Reviewing nanobody swaps against a KTSC domain-containing protein

The surface of this KTSC domain-containing protein mixes aliphatic side chains with lysines, arginines and acidic residues. A binder has to cover nonpolar surface while leaving each nearby charge either a partner or access to water.

The target sequence is: MKRVAVKSTSLRALGYDLDAKALEVEFHNGSQYRYEQVPAEVVQALLEADSLGRYFNQVFKAQQYPYRRID

The starting nanobody is: EVQLLESGGGEVQPGGSLRLSCAASGFTFSNNWLSWYRQAPGKQREWVSVIDDDGNTDYAESVKGRFTISRDNAKNTLYLQMSSLRAEDTAVYYCTSIEMDDDSREPLETYWGQGTLVTVKP

This is the structural model for those sequences.
């Protein structure tokens, strides 16, 4: 899965596998998580947000997608 | 300079078809996610479809089965084939591009076109 660096105080990078509907996030502290069943529209909204980190913490997490730590 | 230029909009009767094109330059097209958005007058911009760098696609529920997104990396062009058009599809359509370069330490950049108007007559 390709990951792209993002401009955020908490997130360092994220990657999305459209076929698997899986979102991986990397935090600046090195922790990494894989979220499952994430619709493409949700990832697009995250990438287009004015504050990606705020959107992730306030909107994305509220959707309670299944996730696991992968580092 | 990065440029995205939409074309193919116009007036069409209900049930009609149009093909939108988005010509791209100034970046490595094959590494990018490409999307269509639309904005009807007085409404918020709405996601329509996405195609990733491997050719996987997804669509908003409102357009599934009627719209087909595709890309031609040799021509640096994104397409949206629209069929069975309805009055609710009337909007300015925008293409977008997100560069997926994992070797870069630069922050993610997104690019937007100027839009092309699609009008479905009542």
């Amino acid at each position: 899965m390709k990951r792209v660096a993002v401009k955020s105080t908490s997130l360092r990078a994220l990657g999305y596998d459209l076929d698997a509907k899986a979102l991986e996030v990397e935090f600046h502290n090195g922790s990494q998580y894989r979220y499952e069943q994430v619709p493409a529209e949700v990832v697009q909204a995250l990438l287009e947000a004015d504050s990606l980190g705020r959107y992730f913490n306030q909107v994305f997490k509220a959707q309670q997608y299944p996730y696991r730590r992968i580092d | 300079e990065v440029q995205l230029l939409e074309s193919g909009g116009g007036e069409v009767q209900p049930g009609g078809s149009l093909r939108l094109s988005c010509a791209a330059s100034g970046f490595t097209f094959s590494n990018n996610w490409l999307s269509w958005y639309r904005q009807a007058p007085g409404k918020q911009r709405e996601w329509v479809s996405v195609i990733d760098d491997d050719g996987n696609t997804d669509y908003a529920e409102s357009v599934k089965g009627r719209f087909t997104i595709s890309r031609d990396n040799a021509k640096n062009t994104l397409y949206l084939q629209m069929s069975s058009l309805r009055a609710e599809d009337t909007a300015v359509y925008y293409c977008t591009s997100i560069e997926m370069d994992d070797d870069s330490r630069e922050p993610l950049e997104t690019y937007w076109g100027q839009g092309t108007l699609v009008t479905v007559k009542p």

All structures here are computer models, and every effect on binding is predicted from them, not measured. Numbering runs sequentially along each chain and follows no antibody scheme. Residues belong to the binder unless marked as the target's, and each variant is made from, and compared with, the best design so far.

D58A, in CDR2, is predicted to make the starting nanobody a poorer binder. It trades a carboxylate for a methyl group, but neither design can be placed reliably on the target, so no contact explains the loss.

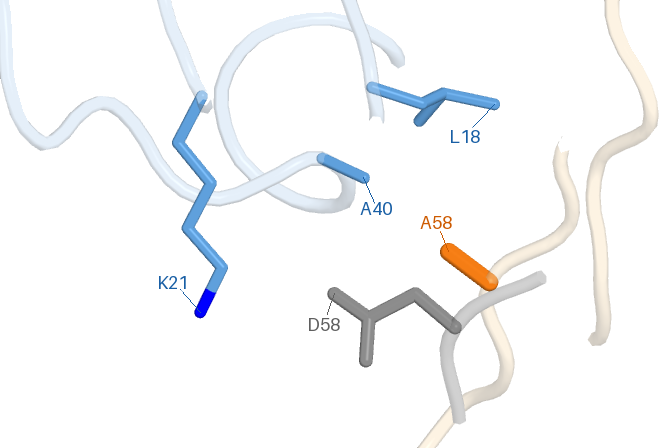
D58A is shown near target L18, K21 and A40, with the old side chain gray, the new one orange and target residues blue. Here and below, any dashes link polar atoms that lie close in one sampled model; the text goes by what most predictions agree on, which may be fewer bonds.

W33Y, in CDR1, weakens the modelled association. Tyrosine offers a smaller, more polar ring, though with both binding modes uncertain, the importance of that difference is unknown.

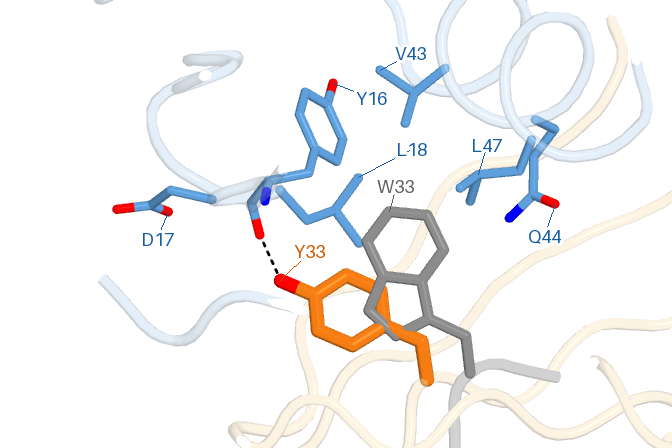
W33Y is shown with target Y16, L18, V43, Q44 and L47.

The variant pairing W33S with D102Q in CDR3 is predicted to lower affinity. It removes a large ring and a negative charge together, and there is still no dependable interface to interpret.

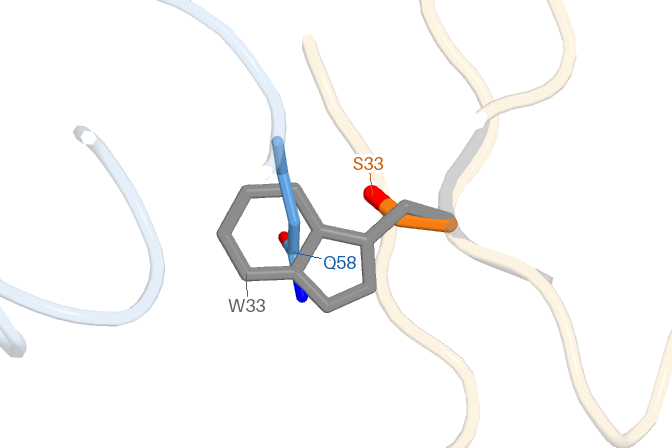
W33S is shown near target Q58, with the old binder laid onto the new pose.

Taken together, D58S and the CDR3 swap T110S appear to disfavor binding in the models. Both leave a small hydroxyl side chain, and the placement remains unresolved. The starting sequence stays the best design so far.

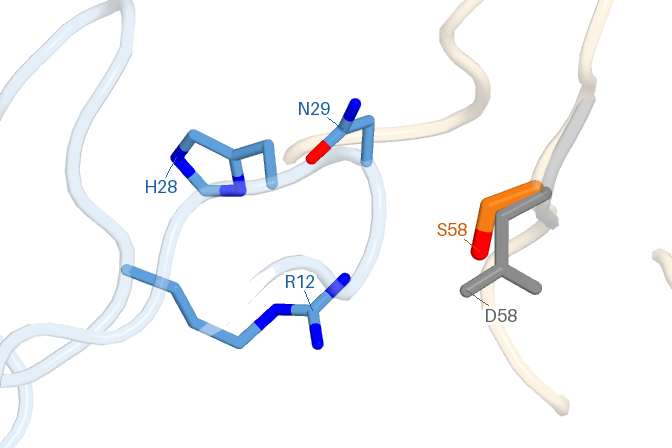
D58S is shown near target R12, H28 and N29, with the old binder laid onto the new pose.

M100W, in CDR3, makes the nanobody a better predicted binder and is carried forward. A defined complex now emerges, with W100 lying against target K2, R3, V4, G15 and L47. The broad, rigid indole probably suits this spot because it can span strand and helix, using the room above a glycine and covering nonpolar side chains on either side.

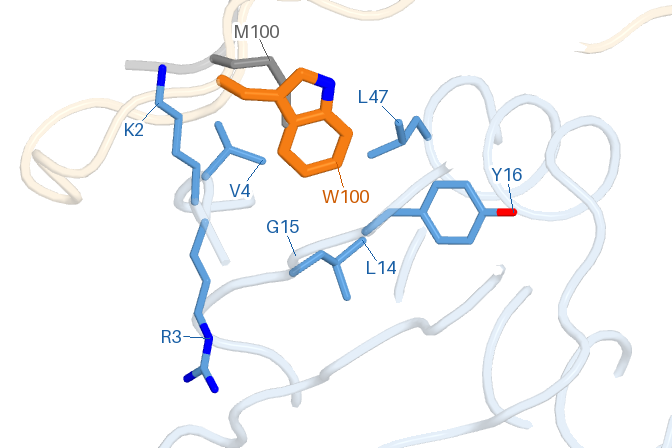
M100W is shown with target K2, R3, V4, G15, Y16 and L47.

S35I in CDR1, combined with P107G in CDR3, weakens the computed association. Beforehand, S35 hydrogen-bonds to target Q44 and P107 rests against target K7; afterward, the binder has no reliable placement. Isoleucine cannot supply that side-chain hydrogen bond and glycine loosens the loop, so either swap could be responsible.

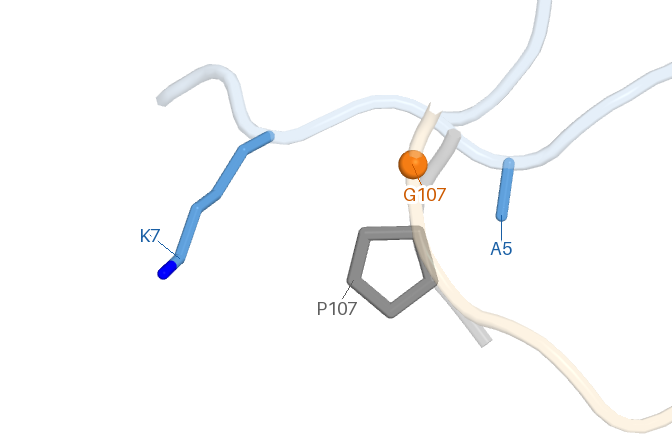
P107G is shown with target A5 and K7.

The CDR3 variant E106V is predicted to leave affinity about the same and is not kept. Glutamate and valine both only graze target A5, which suggests that the side chain contributes little in this version of the loop.

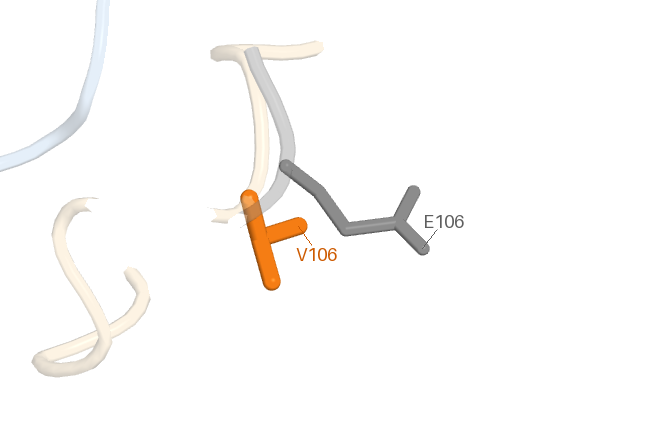
E106V is shown with no target residue close enough to draw.

S104R and P107Y, both in CDR3, together appear to favor binding in the models, and both are kept. S104 only brushes target A5, whereas R104 forms a salt bridge with target E26 and lies against target R3, despite their like charges. Y107 extends proline's contact with target K7 to cover A5 and V6 as well. The ion pair and the wider coverage are both plausible gains, but this variant cannot separate them.

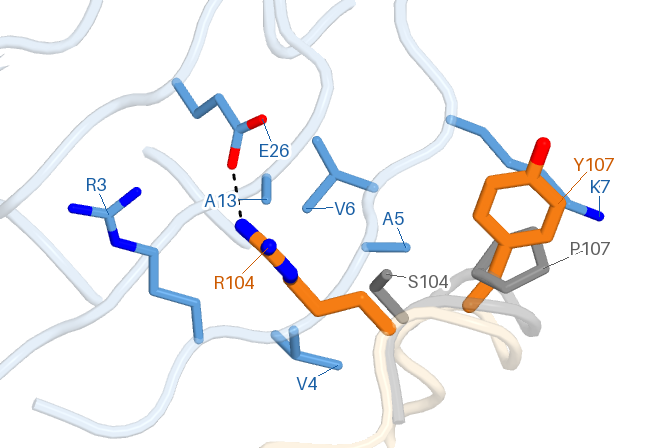
P107Y and S104R are shown with target R3, A5, V6, K7 and E26.

D52R in CDR2, together with Y107F, makes the nanobody a far poorer predicted binder. The complex in which D52 meets target L18 and Y107 covers target A5 to K7 gives way to an uncertain one. A bulky charge reversal is the more drastic chemistry, but loss of the tyrosine hydroxyl cannot be ruled out as a cause.

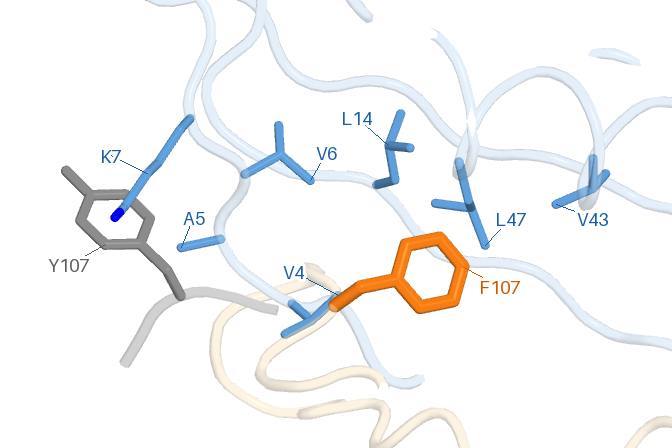
Y107F is shown near target V4, A5, V6 and K7, with the variant laid onto the earlier design's pose.

E106V, now in the loop carrying R104 and Y107, weakens the predicted association. Valine sits more closely against target A5 than glutamate does, but the binder shifts. T96 gains a hydrogen bond to target Q44, I98 meets that same residue, and D102 pairs with target K2. Meanwhile W33 leaves target Q44, and Y37 loses its hydrogen bond and packing with target E48. Those losses on the helix may outweigh the gains.

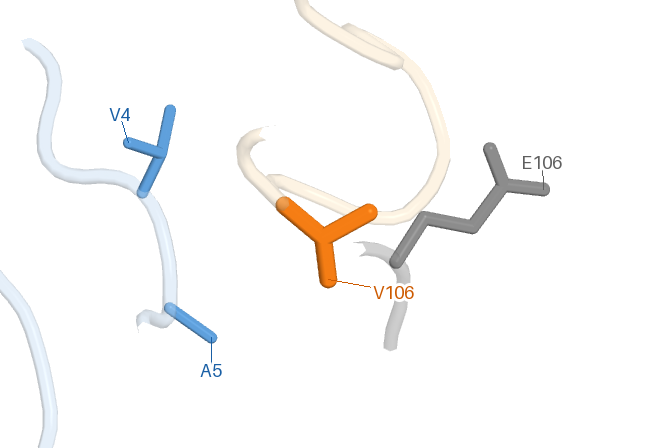
E106V is shown near target V4 and A5, with the old binder laid onto the new pose.

The CDR3 variant with D101Y and Y107P is computed to lower affinity. Tyrosine at 101 stays as marginal to target R3 and V4 as aspartate, while the restored proline keeps target K7 but gives up A5 and V6. W33 also loses target V43 and Q44, and Y37 loses target Q44. Thinner coverage of both strand and helix is a likely explanation.

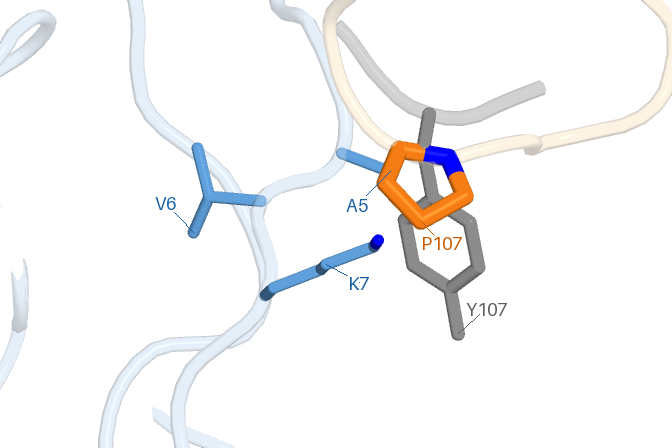
Y107P is shown with target A5, V6 and K7.

As a pair, W100Y and D101P appear roughly neutral for predicted binding and are not adopted. Y100 retains target V4 and picks up K2, but lacks tryptophan's reach to target G15, Y16 and L47. P101 settles against target V4, while N56 loses target D19 and D102 loses target K2. Proline may offset the smaller ring, though the contacts do not clearly explain the tie.

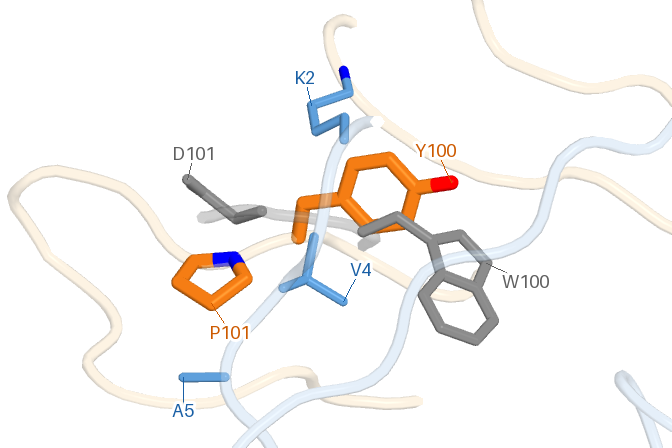
W100Y and D101P are shown near target K2, V4 and A5, with the old binder laid onto the new pose.

E106V combined with T110S makes the nanobody a better predicted binder, and both swaps are carried forward. Position 106 still only skims target V4 and A5. S110 lightly touches target E48, where threonine has no consistent contact, and Y37 loses its packing against target Q44 and E48. Because E106V alone fares worse on this same background, T110S seems to make the difference, at least alongside valine. The sparse contacts do not reveal why.

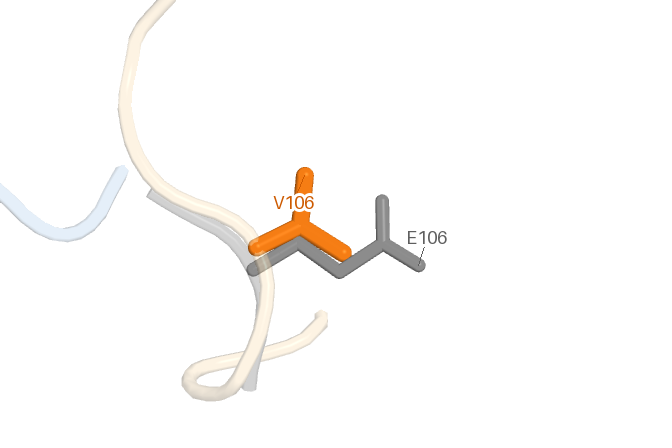
E106V is shown without target residues, as none lies close enough.

T57I, in CDR2, greatly weakens the modelled association. Either side chain makes only glancing contact with target L18, and the visible changes lie in CDR3: R104 leaves both its salt bridge with target E26 and its position near target R3, and Y107 loses target A5. The threonine hydroxyl may support the binder's own conformation, but the local contacts do not account for so large an effect.

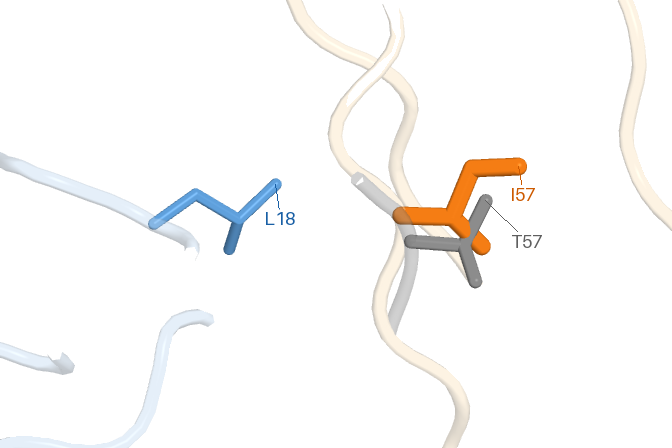
T57I is shown with target L18.

The CDR3 variant I98K is predicted to lower affinity sharply. I98 rests against target L47, and with lysine there the complex is no longer well defined. The likely cost is putting a charged amine where two aliphatic side chains meet.

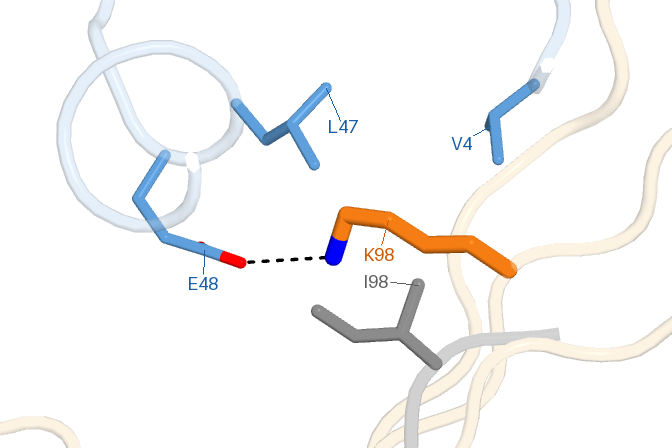
I98K is shown with target V4, L47 and E48.

N56S in CDR2 and R104G together appear to favor binding in the models, and both are kept. Asparagine lies against target L18 and D19; serine keeps the first contact and hydrogen-bonds to the second. Glycine only grazes target R3 to A5, giving up the salt bridge with target E26 but also the like-charge encounter with target R3. D101 gains a backbone-to-backbone hydrogen bond with target R3, N31 meets target K2, and Y37 regains target Q44. Glycine may let the loop approach the strand, although the credit cannot be divided between the swaps.

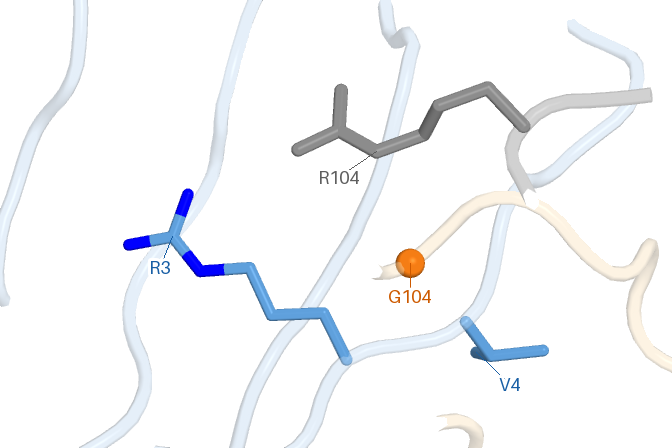
R104G is shown near target R3 and V4, with the old binder laid onto the new pose.

I98K, repeated on this background, makes the nanobody a far poorer predicted binder. Again a complex with isoleucine against target L47 gives way to an uncertain placement, supporting the inference that this position needs nonpolar character.

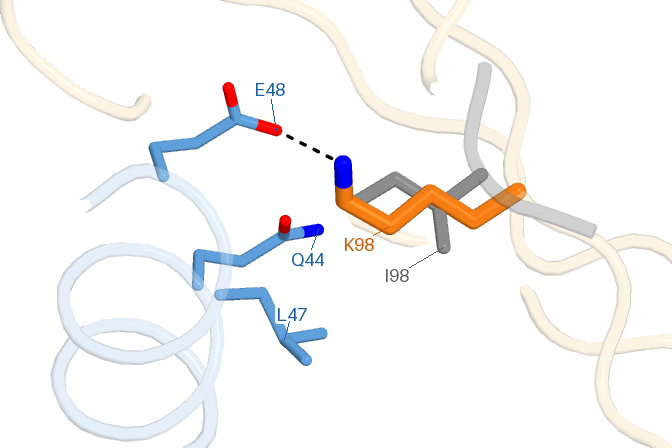
I98K is shown with target Q44, L47 and E48.

E99N, in CDR3, strengthens the predicted association and is kept. Both side chains scarcely reach target V4, and the gains arise elsewhere: W33 meets target A40, T96 hydrogen-bonds to target Q44, and I98 packs against that glutamine too. Shortening and neutralizing the side chain may help indirectly, by letting its neighbors sit more closely on the helix.

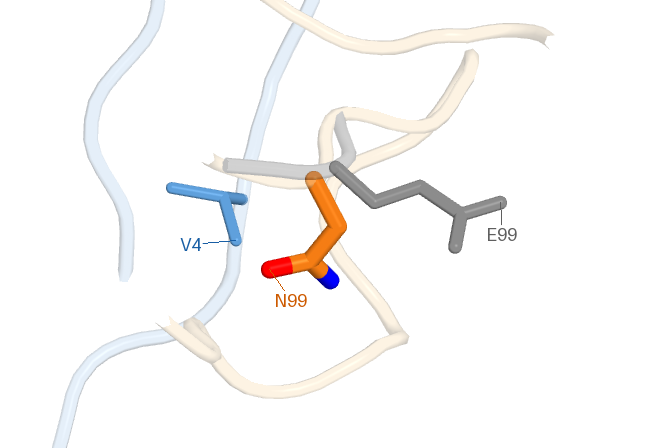
E99N is shown with target V4.

The variant with D52Y and Y107V is computed to lower affinity greatly. It replaces the aspartate beside target L18 and the ring covering target A5 to K7, and no trustworthy placement remains. Crowding at 52 and reduced coverage at 107 are both possible causes.

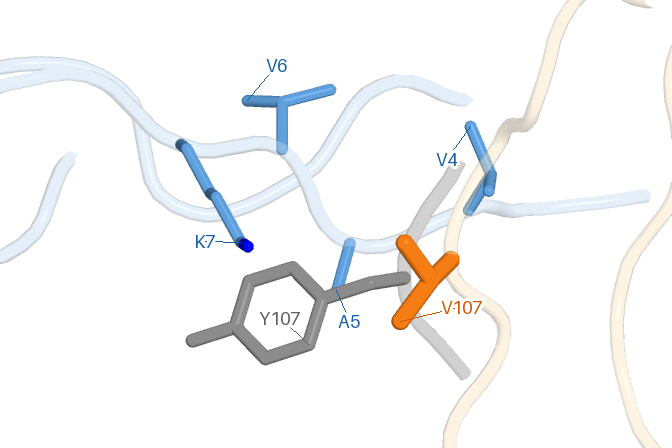
Y107V is shown near target V4, A5, V6 and K7, with the variant laid onto the earlier design's pose.

The best design overall carries N56S, E99N, M100W, S104G, E106V, P107Y and T110S. It is predicted to bind far better than the start, with a confidently modelled interface.

Its sequence is: EVQLLESGGGEVQPGGSLRLSCAASGFTFSNNWLSWYRQAPGKQREWVSVIDDDGSTDYAESVKGRFTISRDNAKNTLYLQMSSLRAEDTAVYYCTSINWDDDGRVYLESYWGQGTLVTVKP

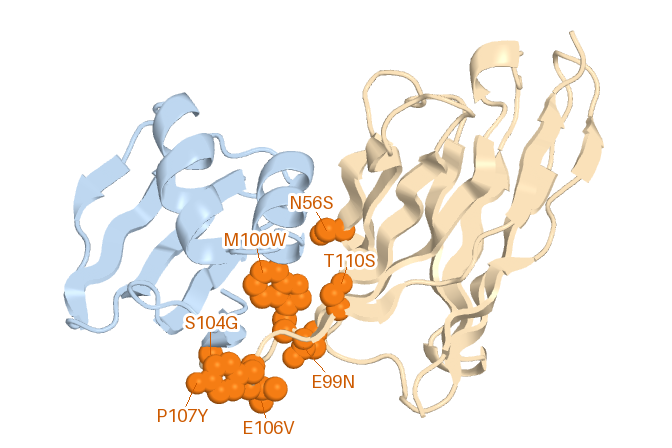
The whole final complex is shown with the target pale blue, the binder pale orange and the side chains that differ from the start as orange spheres.

The predictions favor a nonpolar center built from CDR3. Position 100 suits a large aromatic, with tryptophan spanning target K2 to V4, G15, Y16 and L47; tyrosine is comparable in its one test, alongside P101. Aliphatic I98 and L108 share target L47, and Y107 covers target A5 to K7. The loop also uses main-chain hydrogen bonds, joining D101 to target R3, G104 to target R12, and V106 and L108 to target A5. Neutral asparagine is preferred to glutamate at 99, while the value of valine at 106 depends on its surroundings.

Around that center, the favored design lays aromatic W33, Y37 and W47 on the target helix and gives the polar residues partners. S35, W47 and T96 hydrogen-bond to target Q44, and S110 and W112 to target E48. In CDR2, V50, D52 and S56 surround target L18, S56 hydrogen-bonds to target D19, and acidic D53 and D58 pair with target K2 and K21 respectively. Several of these positions are never varied, so their roles rest on the model alone.

The predictions argue most clearly against lysine at 98 and isoleucine at 57, followed by shrinking W33 or removing the acid at 58. Bulky residues at 52, isoleucine at 35 and replacements for Y107 also warrant caution, although each loses only in combination with another swap.